Mutations in a nanobody designed against a Tsukamurella LGFP repeat protein

The target is an LGFP repeat-containing protein from Tsukamurella, or possibly one domain of it: MTLTGPIAAKYSAATAAQRASLGVVLTGDHNAGTRDSGVIFQQFKGGVITAKSAAAGTPAYITWGRIRDAWNIERGPDGKPDPEGKNGSAGPLGAVTSDETTSGAVKQTTFEHGRISFNTQTGKVEVTVNGKVVPAGI

The starting binder is a 113-residue nanobody: QVQLQESGGGLVQAGGSLRLSCAASGNIDDFTMMGWYRQAPGKEREFVAAIIGSDLERYADSVKGRFTISRDNAKNTVYLQMNSLKPEDTAVYYCASGGRNYWGQGTQVTVSS

Backbone model:
Amino acid sequence: MTLTGPIAAKYSAATAAQRASLGVVLTGDHNAGTRDSGVIFQQFKGGVITAKSAAAGTPAYITWGRIRDAWNIERGPDGKPDPEGKNGSAGPLGAVTSDETTSGAVKQTTFEHGRISFNTQTGKVEVTVNGKVVPAGI
Amino acid sequence: QVQLQESGGGLVQAGGSLRLSCAASGNIDDFTMMGWYRQAPGKEREFVAAIIGSDLERYADSVKGRFTISRDNAKNTVYLQMNSLKPEDTAVYYCASGGRNYWGQGTQVTVSS
């Protein structure tokens, strides 16, 4: 199994805890590739690594858990859940722009057009698209 | 983890009705988008119906007026009432939770002419 480009760079720089949480690389053509936008991705058993492009030096980010689930909800342009909308980097949040950060019980990830937070004490997921809170869908 | 189990599929004549059930094993709440999708042989899995909360329902054009999605949060269950069935509705029907994040194993619906 061979990772390449920004995804390999991210995986090599990840902490042991991050690599353990990602787990095994998922093989097969649909578990890695380039989306129409140019975003590259590699699925793992425990998460996904993505980068805006394959160009050397492009930052890559790990996304997993409840935040990844909320990012995968299909949404219309206003950010509201829509089963015929777009999800992930093609959706209204856009590509991920940070690793997950933690402050107290709250985990947060930023995206080109918003953010997702997950409060581990209450179980609440909050999604913000273009400055507006929208239903999480999860 | 949410586990989903569909039931209620079967063989029915055109014009008939079936009611599908989807039992969820994990907690789902009013903000969870639950849905039904279907896949006929040789075709891509396609959207059928979704419910967001207790009262926001969405349907594919091909099933509007014939199918009704509903949920019973006390039973952690989502239903698809399918009326006026057509041979074109023949497919494996899948329940999905959190949009397309979690899937059941599917239940076969076969509509004979």
């Amino acid at each position: 199994m061979t990772l390449t480009g920004p995804i390999a760079a991210k995986y090599s720089a990840a902490t042991a805890a991050q690599r353990a949480s990602l787990g095994v690389v998922l093989t097969g053509d649909h578990n890695a590739g380039t989306r129409d936008s140019g975003v590259i991705f590699q699925q793992f058993k425990g998460g996904v690594i993505t980068a805006k492009s394959a160009a050397a030096g492009t930052p890559a980010y790990i996304t997993w858990g409840r935040i990844r689930d909320a990012w995968n909800i299909e949404r219309g342009p206003d950010g509201k859940p829509d089963p015929e909308g777009k999800n992930g980097s093609a959706g209204p949040l856009g590509a991920v722009t940070s690793d997950e950060t933690t402050s107290g019980a709250v985990k947060q990830t930023t995206f080109e057009h918003g953010r997702i937070s997950f409060n581990t004490q209450t179980g609440k997921v909050e999604v913000t698209v273009n400055g507006k809170v929208v239903p999480a869908g999860i | 983890q949410v586990q989903l189990q569909e039931s209620g599929g079967g063989l029915v004549q055109a014009g008939g009705s079936l009611r599908l059930s989807c039992a969820a094993s994990g907690n789902i709440d009013d903000f969870t988008m639950m849905g039904w999708y279907r896949q006929a042989p040789g075709k891509e899995r396609e959207f059928v119906a979704a419910i967001i909360g207790s009262d926001l329902e969405r349907y594919a054009d091909s099933v509007k007026g014939r199918f009704t999605i509903s949920r019973d949060n006390a039973k952690n269950t989502v239903y698809l009432q399918m009326n006026s069935l057509k041979p074109e509705d023949t497919a494996v029907y899948y329940c999905a939770s959190g949009g397309r994040n979690y899937w059941g194993q599917g239940t076969q619906v076969t509509v004979s002419s």

Residues are numbered sequentially along each chain, not by an antibody scheme. The site on the target comprises helical Asp69 and Asn72, loop residues Ile73 and Glu74, a loop from Pro81 to Glu84, strand residue Val125, and the tail from Pro135 to Ile138. All structures and binding outcomes here are computer predictions, not measurements.

In the starting design, Met33 of the binder's CDR1 packs against target Ile73, Pro81 and Pro83 and shares a backbone hydrogen bond with Gly137. Framework Phe47 and CDR2 residues Ala50, Ile52 and Arg58 cover the target's Pro81 to Glu84 loop, where Arg58 forms a salt bridge with Asp82. In CDR3, Arg100 pairs with target Glu74, while Asn101 and Tyr102 hydrogen-bond to target Asp69. This design is the first running best, and each trial mutates the running best and is compared with it.

In trial 1, changing binder Phe31 to Tyr and Tyr102 to Lys is predicted to be unfavorable for binding. Either aromatic ring at position 31 only grazes target Gly137 and Ile138. Lys102 gives up the hydrogen bond to target Asp69 and finds no stable partner, despite its complementary charge. That loss may contribute, although the two mutations are not tested separately.

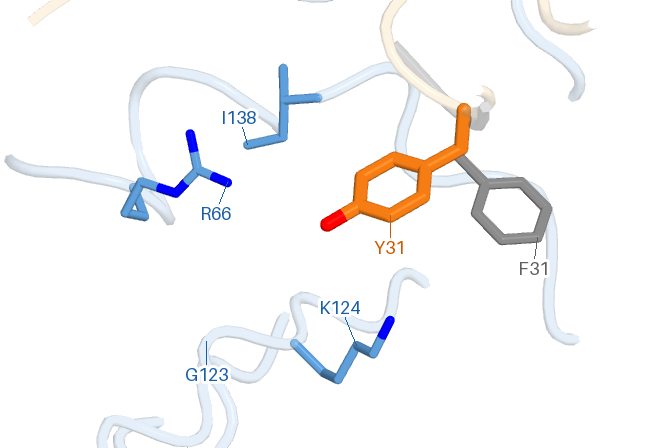
Phe31 to Tyr, with the old side chain in gray, the new one in orange, and target Arg66, Gly123, Lys124 and Ile138 in blue. Dashes in these pictures mark polar contacts in a single prediction; the description keeps to bonds found in a majority of the models.

Trial 2 changes Met33 to Leu and Asn101 to Arg, and the variant's engagement with the target likely fades sharply. No reliable bound structure emerges, so the new contacts are unknown. The mutations replace both the methionine lying against the target's prolines and the small amide bonded to the backbone of target Asp69, and this trial alone cannot apportion the loss.

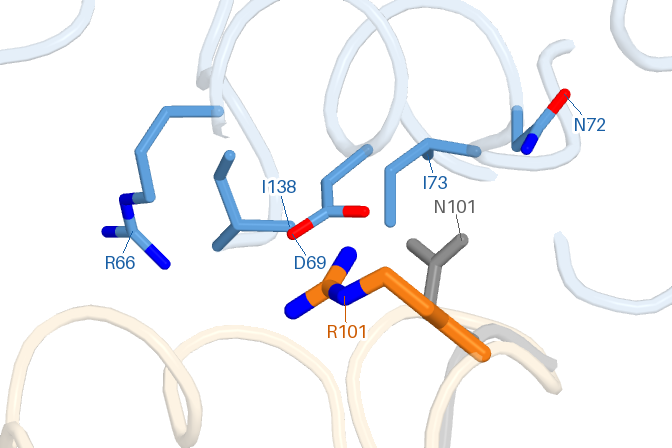
Asn101 to Arg, with the variant laid onto the earlier design's pose, near target Arg66, Asp69, Asn72, Ile73 and Ile138.

In trial 3, Asn101 to Thr alone makes the binder bind worse in the model. Asparagine packs against target Asp69 and hydrogen-bonds to its backbone, whereas threonine hardly reaches it. Both are polar, so the position appears to need the particular length and geometry of the asparagine amide.

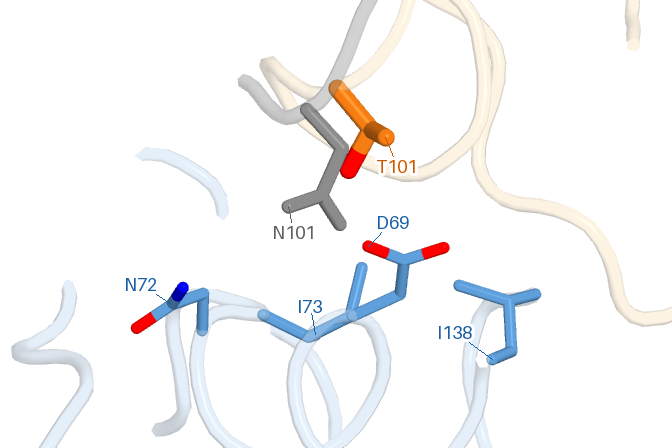
Asn101 to Thr, with target Asp69, Asn72, Ile73 and Ile138.

Trial 4 pairs Ala50 to Trp with Asn101 to Ile, a combination computed to be strongly unfavorable for binding. The model cannot place this variant on the target with confidence. Tryptophan may be too large where alanine sits against target Pro83, and an isoleucine side chain cannot hydrogen-bond to Asp69. Either could be responsible, and the starting design remains the running best.

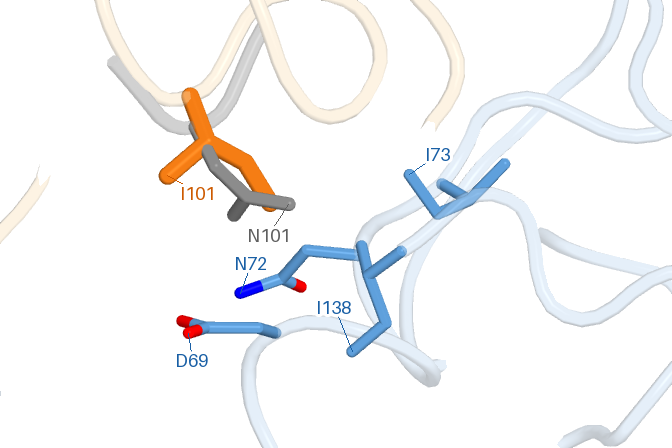
Asn101 to Ile, with target Asp69, Asn72, Ile73 and Ile138.

With Phe31 to Glu and Tyr102 to Asn in trial 5, engagement with the target likely intensifies. Where phenylalanine only brushed the target's tail, Glu31 packs on Pro135, hydrogen-bonds to the backbone of Ala136, and makes a backbone-to-backbone bond with Gly137. Neighboring binder Thr32 gains a hydrogen bond to the backbone of target Ile138. Meanwhile Asn102 has no lasting contact, and binder Arg58 loses its salt bridge to Asp82. The new bonds along the tail plausibly outweigh these losses, and the Tyr102 bond to Asp69 is evidently dispensable in this setting. Both mutations are carried forward as the new running best.

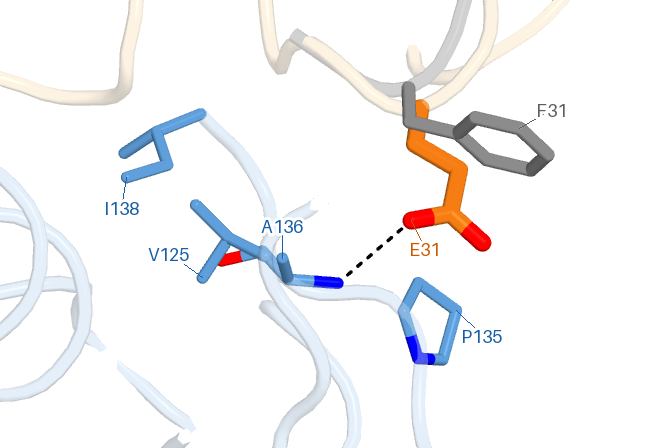
Phe31 to Glu, with target Val125, Pro135, Ala136 and Ile138.

In trial 6, Thr32 to Met with Met33 to Gln is expected to make the nanobody bind worse. Met32 still packs on target Ile138 but, lacking a hydroxyl, loses the hydrogen bond to its backbone. The more polar Gln33 keeps the backbone bond to target Gly137 and packs there, but leaves Ile73, Pro81 and Pro83. The salt bridge from binder Arg58 to Asp82 returns, apparently without making up the difference.

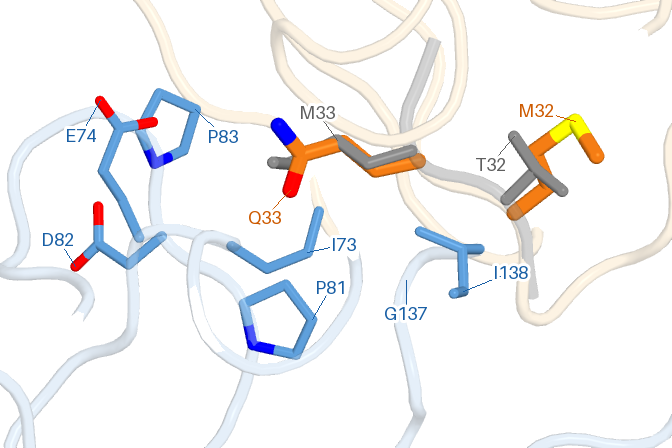
Thr32 to Met and Met33 to Gln, with target Ile73, Pro81, Pro83, Gly137 and Ile138 among the residues drawn.

Trial 7 combines Glu31 to Gly with Arg58 to Met and is modelled as unfavorable for binding. Gly31 retains only a faint touch on target Gly137 and Ile138, and binder Thr32 loses its hydrogen bond as well. Met58 packs on target Pro83 much as arginine does. The contacts therefore point to position 31, suggesting that the glutamate side chain helps hold this stretch of CDR1 against the tail.

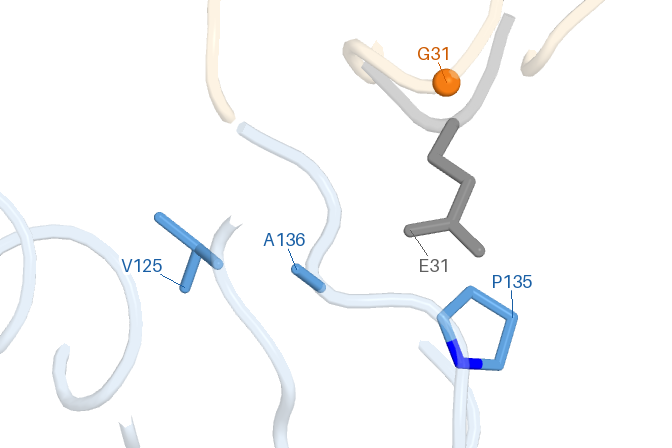
Glu31 to Gly, with target Val125, Pro135 and Ala136.

In trial 8, the Arg100 to Trp variant's engagement with the target likely falls steeply. Arginine packs against target Glu74 and forms a salt bridge with it, while the tryptophan variant yields no dependable pose. As this is the only mutation, position 100 clearly matters to the prediction, probably because a bulky neutral ring cannot replace the charge pair.

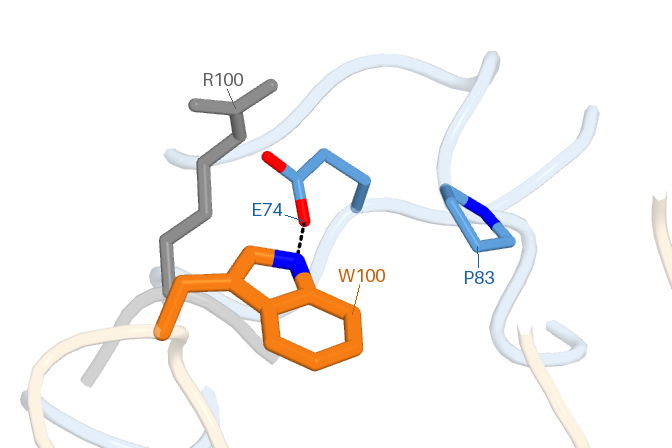
Arg100 to Trp, with target Glu74 and Pro83.

In trial 9, Met33 to Leu alone leaves the nanobody binding about as well as before, according to the model. Leucine loses target Ile73 and Pro83, but it keeps Pro81, packs on Gly137 and preserves the backbone bond there. This tolerance suggests that Asn101 to Arg was the main problem in trial 2, although the parent design differs. The running best keeps Met33.

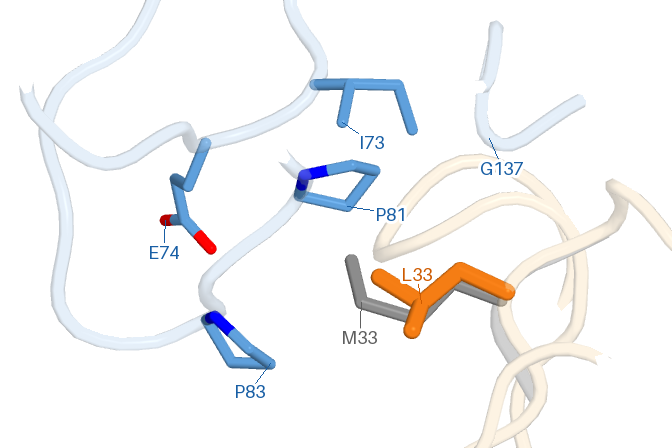
Met33 to Leu, with target Ile73, Glu74, Pro81, Pro83 and Gly137.

Trial 10 combines Thr32 to Ser with Met33 to Leu, which is predicted to be unfavorable for binding. Ser32 packs on target Ile138 without hydrogen-bonding to it, and Leu33 now contacts only Gly137. Since the leucine alone is neutral, the serine is implicated, at least in this pairing. Threonine's extra methyl group may orient the hydroxyl for a bond that serine does not hold.

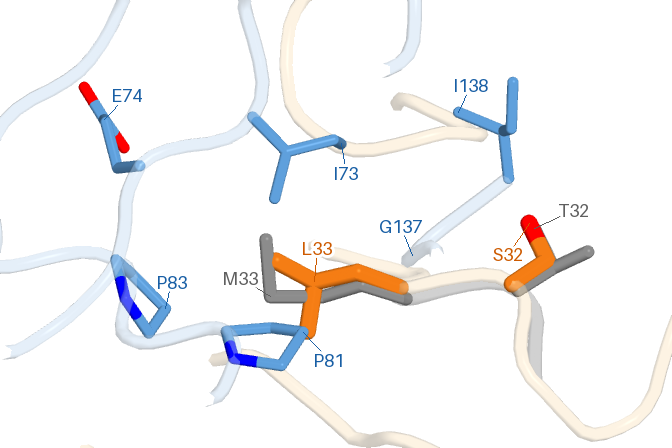
Thr32 to Ser and Met33 to Leu, with target Ile73, Glu74, Pro81, Pro83, Gly137 and Ile138.

With Arg58 to Phe in trial 11, engagement with the target likely strengthens. In the running best, arginine has no salt bridge and packs only on target Pro83. Phenylalanine packs on both Asp82 and Pro83, although binder Met33 loses touch with Pro81. Aromatic rings pack well against proline, which may explain why one suits this loop despite its acidic residues. Phe58 joins Glu31 and Asn102 in the new running best.

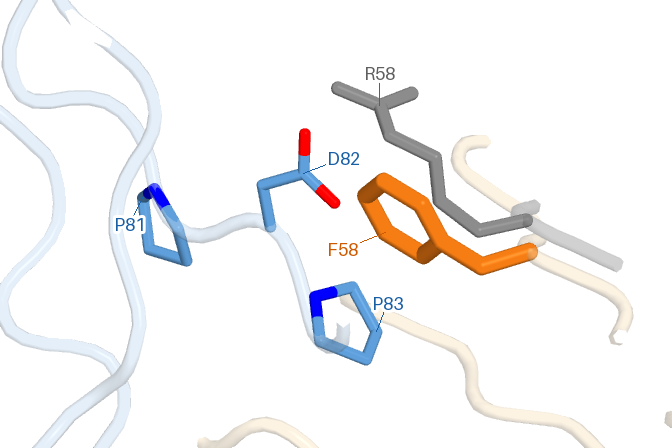
Arg58 to Phe, with target Pro81, Asp82 and Pro83.

In trial 12, Glu31 to Asp together with Gly99 to Asp makes the binder bind far worse in the prediction. No convincing complex is obtained. Asp31 keeps the charge but may be too short to reach the backbone of target Ala136. Asp99 adds bulk and charge where glycine lightly touches target Ile73 and Gly137. The two effects cannot be separated.

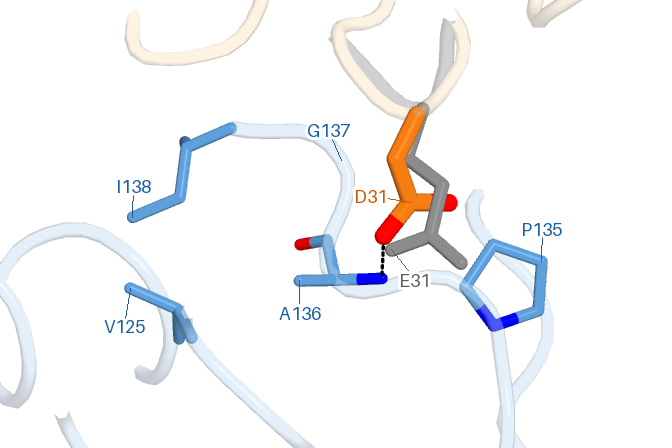
Glu31 to Asp, with target Val125 and Pro135 to Ile138.

Trial 13 changes Glu31 to Thr and Gly98 to Pro, and is computed to be highly unfavorable for binding. The binder's placement is again uncertain. Threonine lacks glutamate's reach toward the target's tail, and proline restricts the CDR3 backbone where glycine skims target Ile73, Gly137 and Ile138. Either or both may disrupt the fit.

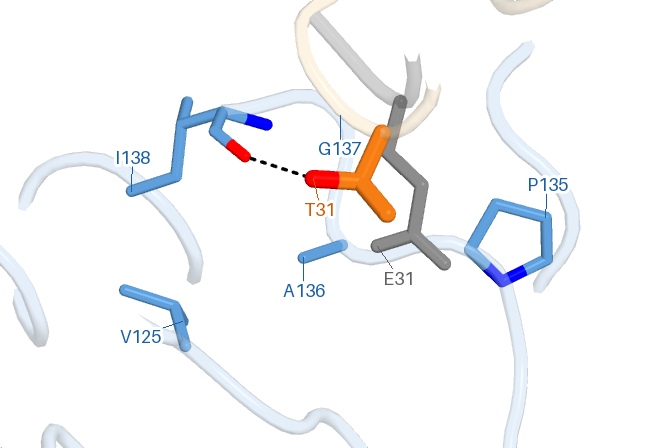
Glu31 to Thr, with target Val125 and Pro135 to Ile138.

In trial 14, the Gly98 to Phe variant's engagement with the target likely drops substantially. This single mutation is enough to leave the model without a credible pose. Glycine's sparse contacts with target Ile73, Gly137 and Ile138 thus do not seem to mark a cavity that a ring can fill. The loop may need the clearance or the backbone freedom of glycine, which would also fit the proline result.

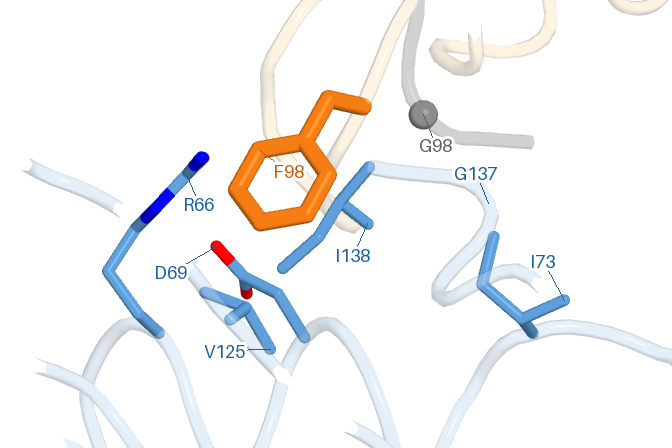
Gly98 to Phe, with the variant laid onto the earlier design's pose, near target Arg66, Asp69, Ile73, Val125, Gly137 and Ile138.

In trial 15, Ser54 to Glu is expected to make the nanobody bind essentially no differently. Neither residue at this CDR2 position maintains contact with the target, so the added charge presumably has little to act on. Ser54 is retained.

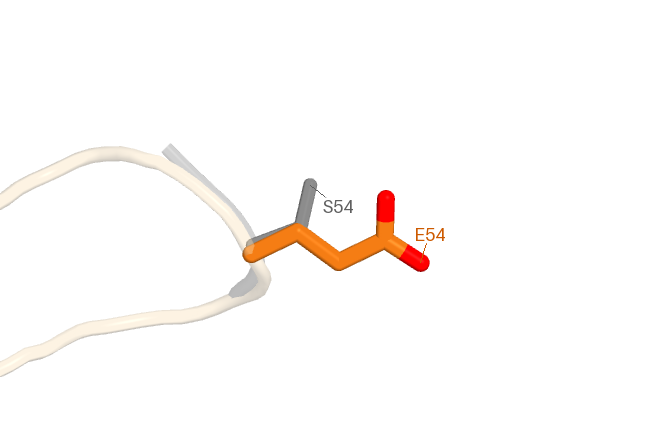
Ser54 to Glu, with no target residue close enough to be drawn.

In trial 16, Ile52 to Leu is predicted to be roughly neutral for binding. Leucine keeps the packing on target Pro81 and adds Pro135, while binder Met33 regains Pro81 but loses Ile73. Hydrophobic contact appears to be redistributed with little net gain, and the running best keeps Ile52.

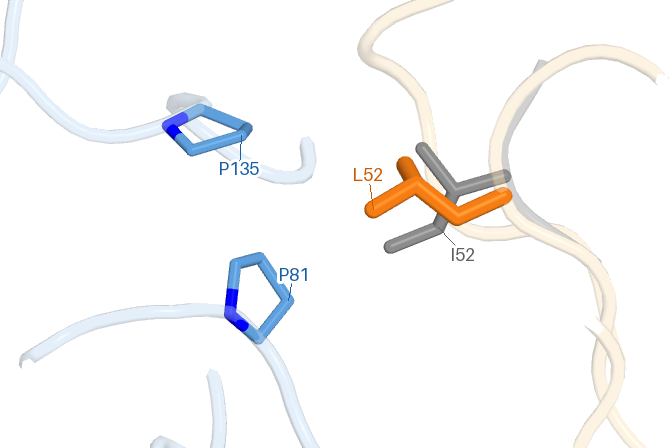
Ile52 to Leu, with target Pro81 and Pro135.

The best design overall is that of trial 11, carrying Phe31 to Glu, Arg58 to Phe and Tyr102 to Asn. Its interface is modelled with confidence, and its predicted binding is far better than that of the starting design.

Its sequence is: QVQLQESGGGLVQAGGSLRLSCAASGNIDDETMMGWYRQAPGKEREFVAAIIGSDLEFYADSVKGRFTISRDNAKNTVYLQMNSLKPEDTAVYYCASGGRNNWGQGTQVTVSS

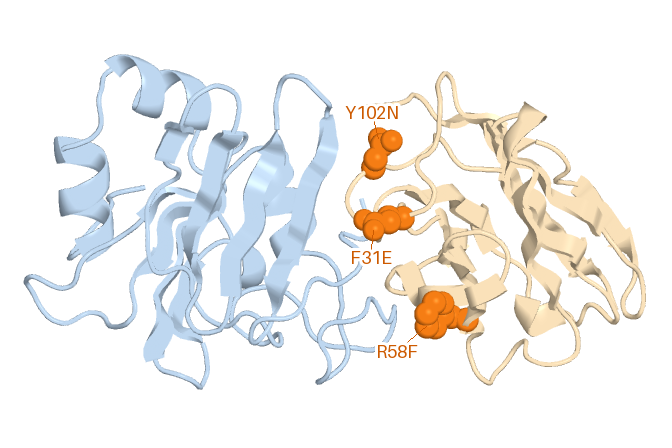
The final complex, with the target in pale blue, the binder in pale orange, and the side chains that differ from the start as orange spheres.

Against this target, the predictions favor a binder that hydrogen-bonds to the backbone of the Pro135 to Ile138 tail, through glutamate at position 31, threonine at 32 and the main chain at 31 and 33. They favor nonpolar cover for the target's Pro81 to Glu84 loop, with phenylalanine at 58 alongside the original Phe47 and Ala50. Methionine or leucine serves at 33, and isoleucine or leucine at 52. In CDR3, they favor arginine at 100 for target Glu74 and asparagine at 101 for the backbone of target Asp69, while positions 54 and 102 need not contact the target.

The predictions argue against replacing Arg100 or Asn101, trading away the Thr32 hydrogen bond, or putting a bulky side chain at Gly98. Shorter residues at 31, tryptophan at 50, proline at 98 and aspartate at 99 also warrant caution, although each appears only alongside another mutation.